# An antibody Fv against an archaeal DsrE protein

The surface this antibody covers is a patchwork of helix, loop and strand on the archaeal sulfur reduction protein DsrE. It is rich in acidic side chains, with some lysines and nonpolar groups among them.

Target sequence: MTKKIIVIVTQPPYGKEEAYGAIPLASAQTAVDNEAEVIFVSGGVHSVVKGQQTGYGSPAVWKKDVPSIENEIKEHLDIVNFYVVDSYLKKRGISDNEIIEGVKKITLSNLTDKILESDVTLVF

Starting heavy and light variable domains: VH: EVQLQESGPSLVKPSQTLSLTCSVTGDSDTHGALSWIRKFPGNKLEYMGYILTSGINRYHPSLKSRISITRDTSKNQYYLQLNSVTTEDTATYYCARRQLKYWGQGTSVTVSS VL: DIVLTQSPATLSVTPGDSVSLSCRASQSVDDFLHWYQQKSHESPRLLIKYASTLVSGIPSRFSGSGSGTDFTLSINSVETEDFGMYFCQQSQLKMKTFGGGTKLEIK

Predicted structure:
């Protein structure tokens, strides 16, 4: 039976691994025939903004050896559903045209429903 | 602009292996899945599976025992191999990219003696 | 697992008519439903993504609506180049599935 796995990302993609770790974990679920969703909240919403310089570790390492979080999201759009909670975007002044295409905006109420309907919810 | 072109044999005998190539050009963004889809006589479309740049792939359950999707990054080519074909594998085969926005022209494959 | 049922199977119209094509999903796909046109001897062409978003370069006479299980593709004032097959496709599950198609033909 296919299970629904939700990965909630709370941390921004600037020098921290959490947003980067969420995507490979979600992707691995598809290799075992599960369905995976990644949902960006709080500081994590910065991951869905186009054209940013992102990474983890020292700045020199992430510029050379770590792909942008935008590229990681784009690579996985065909296999993972990506969502962002709208109220956190509004609080940060992030407009709709700044968001990576294919990431769907949801409400806090929608997030609650997704958590209650999931088989596993992980927080990064 | 992304351009995709399928190539391979148009006729394959039963029990043989069908091998197709998808050549991708014009794609400055190398990210995203490359998908294989086939259209049977009678207009039924079947999603066969995909491969990511990382090599992660996933196959339709009915094909899982006899399908292989691979790539050669140096040539920007993707390969479909379908083993032990029968006449039921007669179809037009497509490769597609970017959430199935870009499709190749398709290649018609007949499985017959 | 997600079955998409398209109706009608064939729709015969005169150019200038306005038409609606139906796609019904066996379970909710939220708005992860996309519409394609396929003319004879051509590859599928994406028209509408995410239920209602018109793809760049597609004429504005095409529009999509619906969410959950019931979806509609509308063509306002059909033109002669619009005749062909129309398919819906879901991506809520990443092993994607397609509907059986609606043939739009000249009356």
């Amino acid at each position: 039976m296919t299970k629904k796995i939700i990965v909630i990302v709370t941390q921004p993609p600037y020098g921290k691994e959490e947003a980067y770790g969420a995507i490979p974990l979600a992707s691995a679920q598809t290799a075992v025939d599960n369905e995976a969703e990644v949902i960006f909240v709080s500081g994590g919403v910065h991951s869905v903004v186009k054209g940013q310089q992102t990474g983890y570790g020292s700045p020199a390492v992430w510029k050379k050896d770590v792909p942008s979080i935008e590229n990681e999201i784009k690579e996985h759009l065909d296999i993972v559903n990506f969502y962002v909670v709208d109220s956190y975007l509004k609080k940060r002044g992030i407009s709709d045209n700044e968001i990576i295409e294919g990431v769907k905006k949801i409400t806090l109420s929608n997030l609650t429903d997704k958590i209650l309907e999931s088989d596993v919810t992980l927080v990064f | 602009e992304v351009q995709l072109q399928e190539s391979g044999p148009s006729l394959v005998k039963p029990s043989q292996t069908l091998s197709l190539t998808c050549s991708v050009t014009g794609d400055s963004d190398t990210h995203g899945a490359l998908s294989w889809i086939r259209k049977f006589p009678g207009n039924k479309l079947e999603y066969m599976g995909y491969i990511l740049t990382s090599g992660i792939n996933r196959y339709h359950p009915s094909l899982k025992s006899r399908i292989s999707i691979t790539r050669d990054t140096s040539k920007n080519q993707y390969y479909l191999q379908l083993n032990s074909v029968t006449t039921e594998d007669t179809a037009t085969y497509y490769c597609a990219r970017r959430q199935l926005k870009y499709w190749g022209q398709g290649t018609s494959v007949t499985v017959s003696s | 697992d997600i079955v998409l049922t398209q109706s009608p199977a064939t729709l015969s119209v005169t150019p200038g008519d306005s038409v609606s094509l139906s796609c019904r999903a066996s379970q909710s796909v939220d708005d992860f439903l996309h519409w394609y046109q396929q003319k004879s001897h051509e590859s599928p062409r994406l028209l509408i993504k995410y239920a209602s978003t018109l793809v760049s370069g597609i004429p504005s006479r095409f529009s999509g609506s619906g969410s959950g299980t019931d979806f509609t593709l509308s063509i306002n004032s059909v033109e002669t180049e619009d005749f062909g097959m129309y398919f819906c496709q879901q991506s809520q599950l990443k092993m994607k599935t397609f509907g059986g198609g609606t043939k739009l033909e000249i009356k």

Numbering runs sequentially along each chain, rather than by an antibody scheme, and binder residues are labelled heavy or light. Every structure and binding outcome here is computed, not measured.

At the start, the heavy chain reaches target Asn71 and Glu75 on a helix, Asp78 and Ile79 in the following loop, and a separate stretch around Thr30 and Asp33. The light chain shares the loop and extends over target Glu35, Asn81, Tyr83, Glu101 and Lys104. Each design is made from the running best and compared with it.

## Around target Lys104 and Asp78

If light p.Phe32Glu is introduced, the predicted verdict for binding is improvement. The phenylalanine lies against target Asn81, Tyr83 and Lys104, whereas the glutamate forms a salt bridge with Lys104. Pairing the lysine's charge is plausibly worth more than covering it with a ring.

Contacts also change farther away. Heavy Asp29 gains a salt bridge with target Lys74 and heavy Arg58 engages target Ala31, while heavy Ala33 and Tyr50 lose hydrogen bonds. This design becomes the running best.

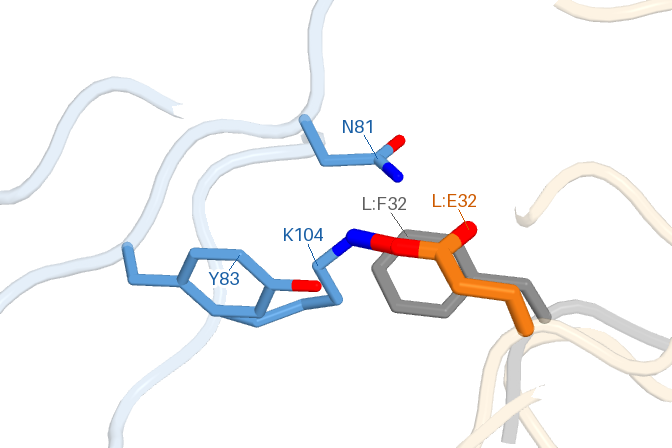
Light p.Phe32Glu beside target Asn81, Tyr83 and Lys104, with the old side chain gray, the new one orange and target residues blue. In every panel, a dashed line is a polar contact in that particular model; only those that persist from model to model count as bonds in the text.

Given heavy p.Ala33Arg + heavy p.Leu100Glu + light p.Tyr50Ala, the binder is expected to bind far worse. Before the change, heavy Ala33 rests on target Asp78, heavy Leu100 grazes it, and light Tyr50 lies against target Lys104. Afterwards no reliable pose emerges. Crowding by arginine, repulsion between glutamate and Asp78, and loss of the tyrosine ring are all possible causes that this design cannot separate.

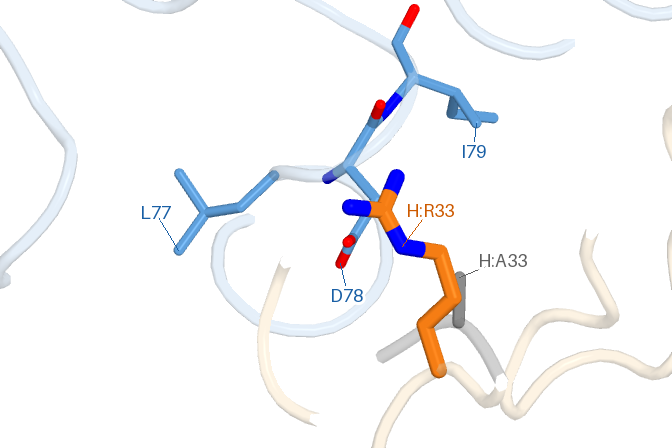
Heavy p.Ala33Arg, laid onto the earlier design's pose, near target Leu77, Asp78 and Ile79.

Consider heavy p.Ala33Leu alone. The predicted outcome is a large loss of affinity. Again the complex cannot be placed with confidence, but now a single substitution is responsible. Alanine's methyl group already meets target Asp78, so a branched, nonpolar side chain may be awkward to accommodate beside that carboxylate. Alanine stays.

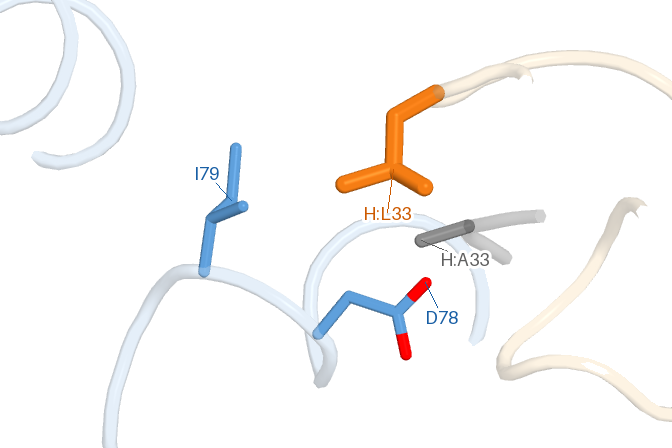
Heavy p.Ala33Leu near target Asp78 and Ile79.

## Light CDR3 and heavy CDR1

If light p.Lys94Arg is introduced, the computed verdict is essentially no change. In the running best, the lysine touches target Thr30 and Ile79, hydrogen bonds to the Asn34 backbone, and holds Glu35 through both a salt bridge and a backbone hydrogen bond. Arginine keeps all this and adds a salt bridge with target Asp33.

Either long, positive side chain seems to suit this acidic spot, and the extra bridge brings no evident benefit. The running best keeps lysine.

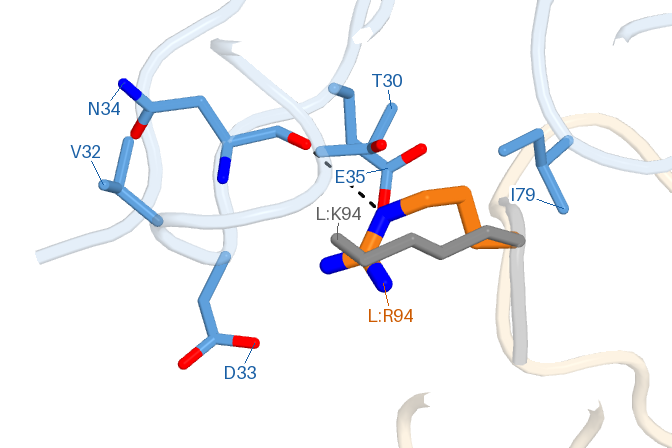
Light p.Lys94Arg among target Thr30, Val32, Asp33, Asn34, Glu35 and Ile79.

With heavy p.His31Ala + heavy p.Leu52Tyr + light p.Lys94Tyr, predicted binding is far worse. Heavy His31 lies along target Asn71, Lys74 and Glu75 in the running best, and heavy Leu52 only brushes Glu75, His76 and Ile79. The variant has no dependable pose to compare with these. Tyrosine cannot replace the charge that light Lys94 offers target Glu35, but shrinking the histidine or enlarging the leucine could matter as much.

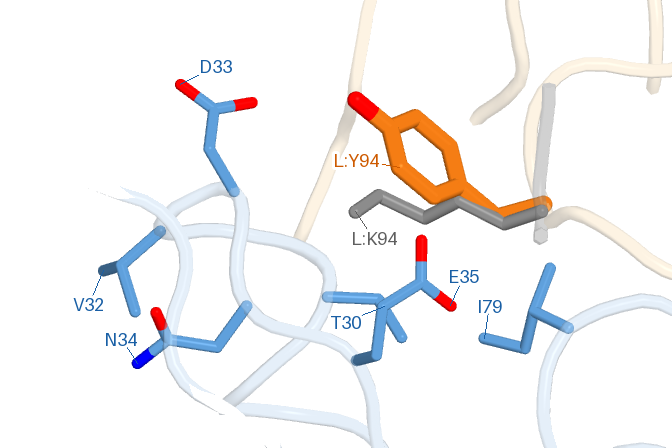
Light p.Lys94Tyr near target Thr30, Asp33, Asn34, Glu35 and Ile79.

Take heavy p.Gly32His + heavy p.Ala33Leu + light p.Glu32Phe. The predicted outcome is a loss of affinity. Heavy position 32 trades a backbone hydrogen bond to target Glu75 for contact with Lys74. Light position 32 returns to its original ring contacts and gives up the bridge to target Lys104, while light Asp30 loses one to target Lys114.

Heavy Leu33 does find a place here, against target Asp78 and Ile79, so its effect on the pose depends on context. The lost charge pairs may contribute to the decline, though no mutation is isolated. None is kept.

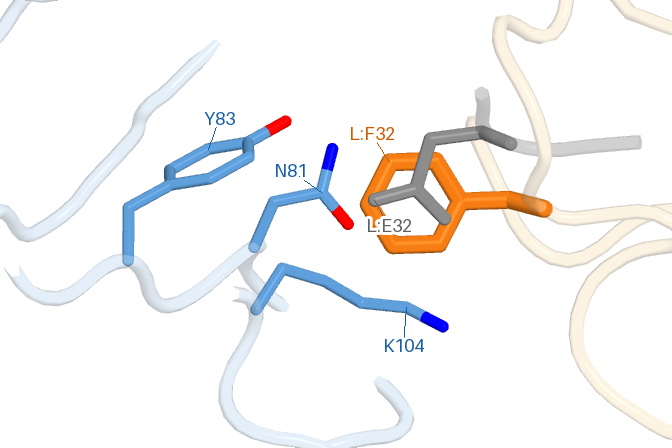
Light p.Glu32Phe beside target Asn81, Tyr83 and Lys104.

## Heavy CDR2 and the surrounding loops

If heavy p.His31Asn + heavy p.Arg58Lys + light p.Leu93Phe is introduced, the predicted verdict is severe impairment. Heavy Asn31 hydrogen bonds to target Asn71 but no longer touches Glu75. Heavy Lys58 preserves the salt bridge with target Asp33, yet lacks arginine's packing and backbone hydrogen bond at Ala31. Light Phe93 rests on target Glu35 much as leucine does.

Arginine's broad guanidinium group may offer something beyond charge, but these modest contact changes do not explain so large a decline. The running best stands.

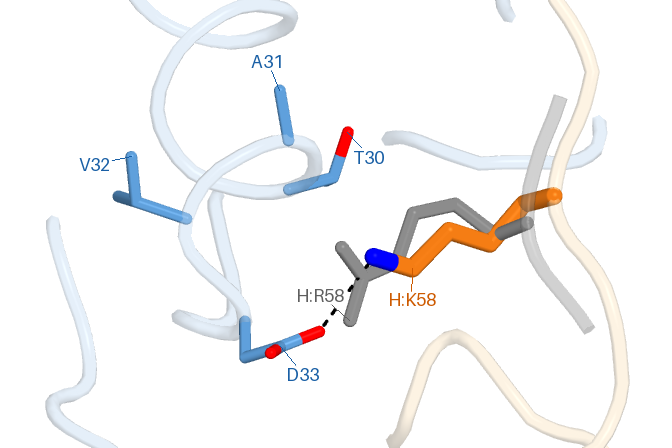
Heavy p.Arg58Lys near target Thr30, Ala31, Val32 and Asp33.

Given heavy p.Gly32Leu + heavy p.Ile56Trp + heavy p.Arg58Thr, the binder is expected to bind worse. Heavy Leu32 touches target Lys74 in place of glycine's backbone bond to Glu75. Heavy position 56 stays marginal, skimming target Ala31 instead of Ser27. Heavy Thr58, short and uncharged, makes no lasting contact, so the links to target Ala31 and Asp33 disappear.

Elsewhere, the hydrogen bond from heavy Gln99 to target Asp78 and the bridge from light Asp30 to target Lys114 are lost. The added bulk apparently fails to repay these polar losses, and the design is set aside.

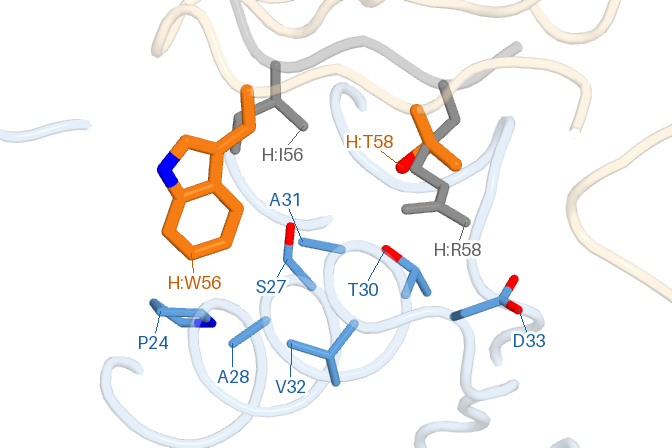
Heavy p.Arg58Thr + heavy p.Ile56Trp near target Ser27, Thr30, Ala31 and Asp33.

Now consider heavy p.Ser54Pro + heavy p.Arg98Trp + light p.Ser91Phe. The predicted outcome is a large loss of affinity. The original residues only graze target Glu75, Asp78 and Asn81, respectively, yet the variant yields no convincing complex. Proline restricts the backbone and removes its amide hydrogen, while the aromatic rings demand room. Any of these could disturb the loops, so slight contact need not mean that a position is free to change.

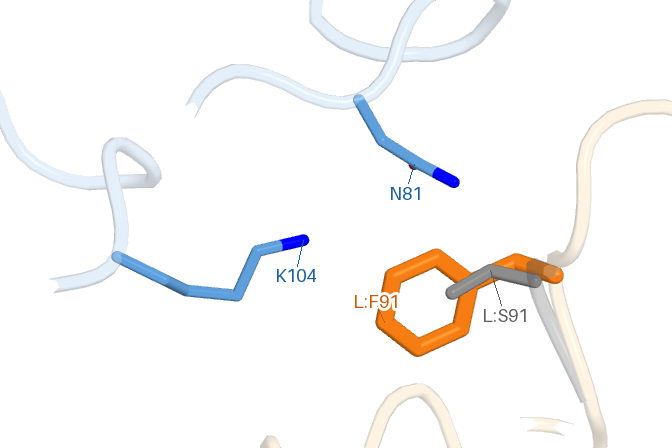
Light p.Ser91Phe, laid onto the earlier design's pose, near target Asn81 and Lys104.

If heavy p.Tyr50Phe + heavy p.Leu52Tyr + light p.Ser91Asn is introduced, the modelled verdict is severe impairment. Locally, much looks attractive. Heavy Phe50 keeps contact with target Ile79 and adds Asp78. Heavy Tyr52 presses against target Glu75 and His76 and hydrogen bonds to Leu77 and Asp78. Light Asn91 has no stable partner.

However, the whole pose moves. Heavy Ala33 leaves target Asp78, and heavy Thr53 loses its hydrogen bonds to target Glu75. The new contacts may therefore come at the expense of a better overall fit. These mutations are dropped.

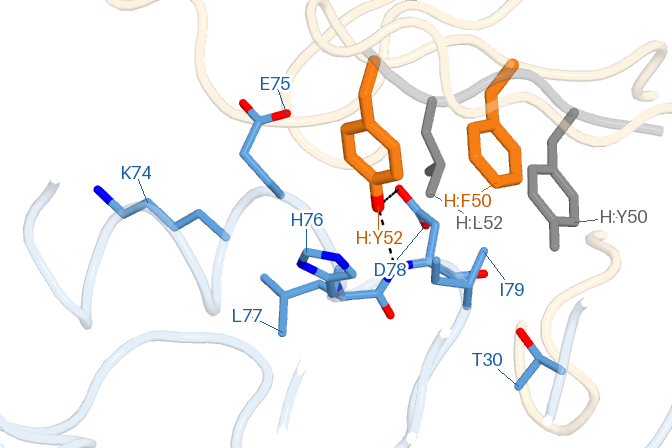
Heavy p.Leu52Tyr + heavy p.Tyr50Phe near target Glu75, His76, Leu77, Asp78 and Ile79.

Given heavy p.Thr53Ser, the binder is expected to bind better. Serine retains threonine's side-chain and backbone hydrogen bonds to target Glu75, and neighbouring heavy Ser54 gains a backbone bond to the same residue. Removing a methyl group while keeping the hydroxyl may let the loop settle around the carboxylate. This design becomes the running best.

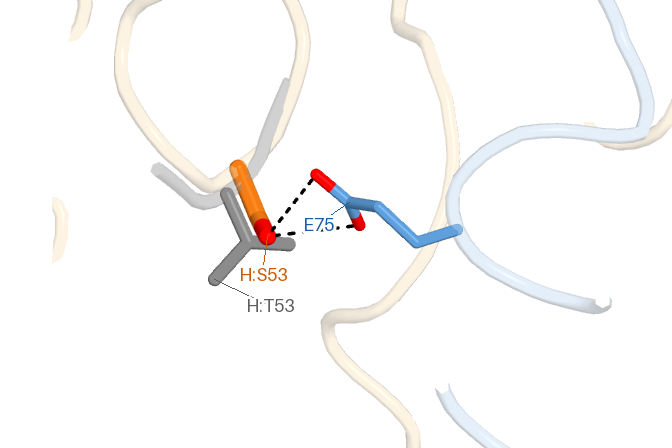
Heavy p.Thr53Ser beside target Glu75.

## The rim of the interface

Take heavy p.His31Arg + light p.Glu32Phe + light p.Gln92His. The predicted outcome is a loss of affinity. Heavy Arg31 hydrogen bonds to target Asn71 but loses contact with Lys74. Light Phe32 restores ring packing at the cost of glutamate's hydrogen bond to target Tyr83 and bridge to Lys104. Light His92 keeps the backbone bond to target Asn81, which needs no particular side chain.

Heavy Lys64 gains a bridge with target Asp33, but heavy Asp29 loses its bridge with target Lys74, and heavy Gly32 and Ser53 lose backbone bonds to target Glu75. The result fits a preference for light Glu32 without isolating it. The running best is unchanged.

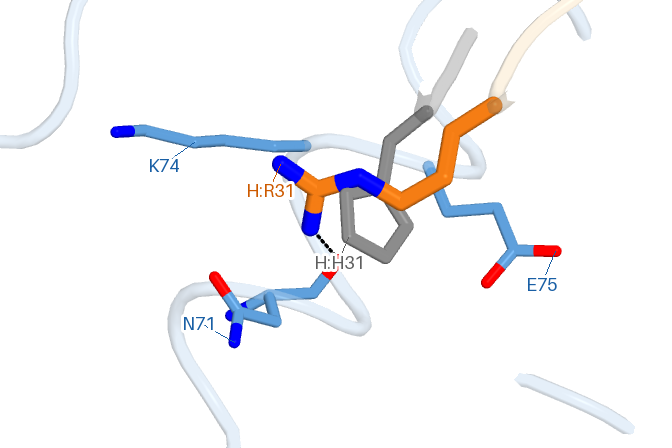
Heavy p.His31Arg near target Asn71, Lys74 and Glu75.

If heavy p.Ala33Leu + heavy p.Tyr50Arg + heavy p.Arg58Val is introduced, the predicted verdict is severe impairment. In the running best, heavy Tyr50 touches target Ile79 and bonds to the Thr30 backbone, while heavy Arg58 spans target Thr30 to Asp33. The variant replaces both and has no trustworthy pose. Since heavy p.Ala33Leu alone also leaves the pose uncertain, this says little about the other substitutions.

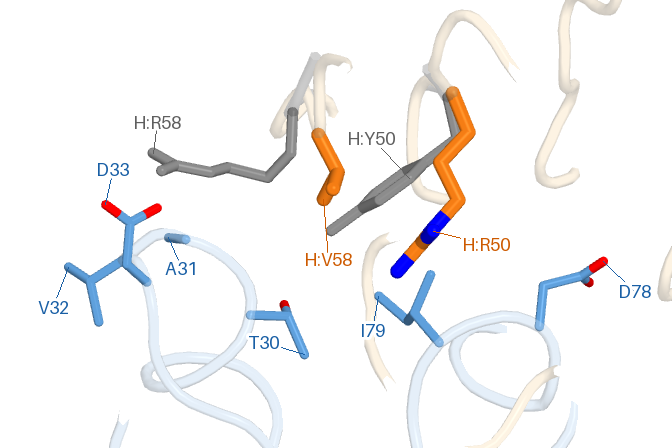
Heavy p.Arg58Val + heavy p.Tyr50Arg, laid onto the earlier design's pose, near target Thr30, Ala31, Asp33 and Ile79.

With heavy p.Gly32Tyr + light p.Asp30Glu + light p.Lys94Arg, predicted binding is better. Heavy Tyr32 gives up glycine's backbone bond to target Glu75 but lies against Lys74 and Leu77. Light Glu30, longer than aspartate, keeps the bridge to target Lys114 and also reaches Lys4, although it now sits near the like charge of Glu117 as well as Glu37. Light Arg94 bridges target Asp33 in addition to Glu35.

Heavy His31, Ser54 and Gln99 also gain hydrogen bonds, while heavy His31 loses some packing and heavy Ser53 a backbone bond. The arginine alone is neutral in an earlier background, which points toward the other mutations or their combination. All three enter the running best.

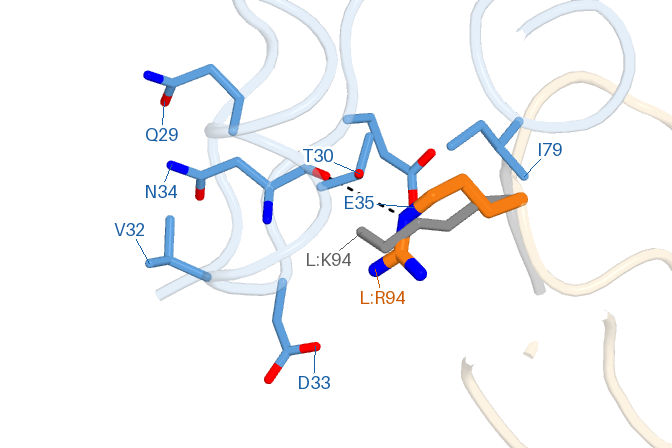
Light p.Lys94Arg among target Thr30, Asp33, Asn34, Glu35 and Ile79.

Consider light p.Lys49Arg. The predicted outcome is no appreciable change in affinity. This framework lysine pairs with target Glu101 in the starting design, but in the running best it has no persistent target contact, and neither does arginine. Heavy Ser53 gains some contact with target Glu75, to no evident effect. Lysine stays.

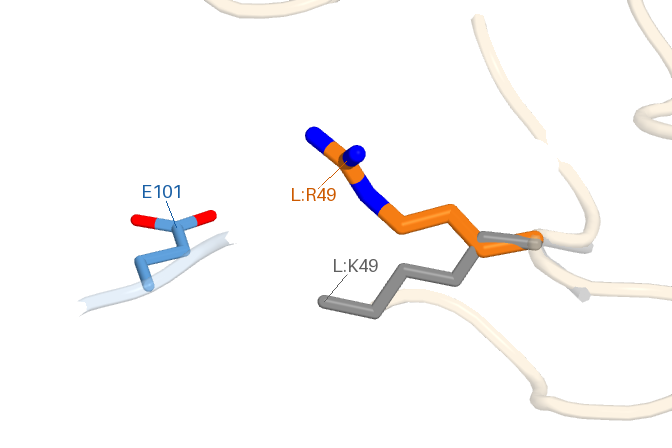
Light p.Lys49Arg with target Glu101.

## What the DsrE surface asks of a binder

The best design overall carries heavy p.Gly32Tyr + heavy p.Thr53Ser + light p.Asp30Glu + light p.Phe32Glu + light p.Lys94Arg. Its modelled interface is confident, and it is predicted to bind far better than the start.

Final sequences: VH: EVQLQESGPSLVKPSQTLSLTCSVTGDSDTHYALSWIRKFPGNKLEYMGYILSSGINRYHPSLKSRISITRDTSKNQYYLQLNSVTTEDTATYYCARRQLKYWGQGTSVTVSS VL: DIVLTQSPATLSVTPGDSVSLSCRASQSVEDELHWYQQKSHESPRLLIKYASTLVSGIPSRFSGSGSGTDFTLSINSVETEDFGMYFCQQSQLRMKTFGGGTKLEIK

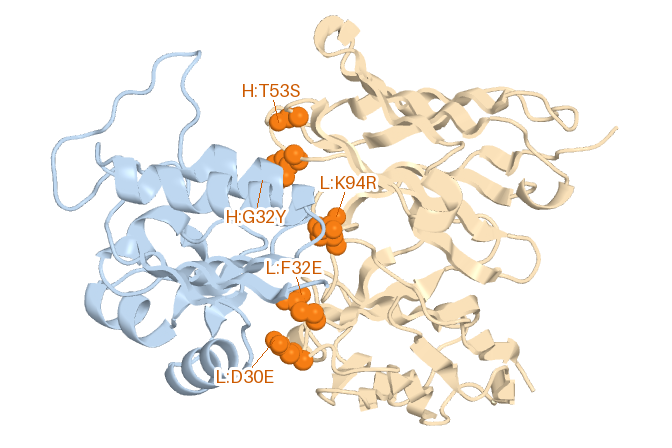
The whole final complex, with the target pale blue, the binder pale orange and side chains that differ from the start as orange spheres.

The predictions favor acidic side chains opposite the target's lysines: heavy Asp29 at Lys74, and light Glu30, Asp31 and Glu32 toward Lys4, Lys114 and Lys104. In the final model, light Asp31 supplies the bridge to Lys104 and light Glu32 bonds to target Tyr83. Opposite target Asp33 and Glu35, they favor lysine or arginine at light position 94, while heavy Lys101 pairs with target Glu101.

At the centre, they favor a small heavy Ala33 against target Asp78, supported by heavy Gln99 and light Lys96, with heavy Tyr50 and Leu52 covering target Ile79. Serines at heavy positions 53 and 54 suit target Glu75, and heavy Tyr32 fits over target Lys74 and Leu77. Heavy His31 and Arg58 appear worth keeping, although they are only replaced alongside other mutations.

The predictions argue most directly against leucine at heavy position 33 and phenylalanine at light position 32. More tentatively, they discourage combinations that put large rings at heavy positions 52 and 98 or light position 91, or that add local contacts while shifting the antibody away from its hydrogen bonds to target Glu75.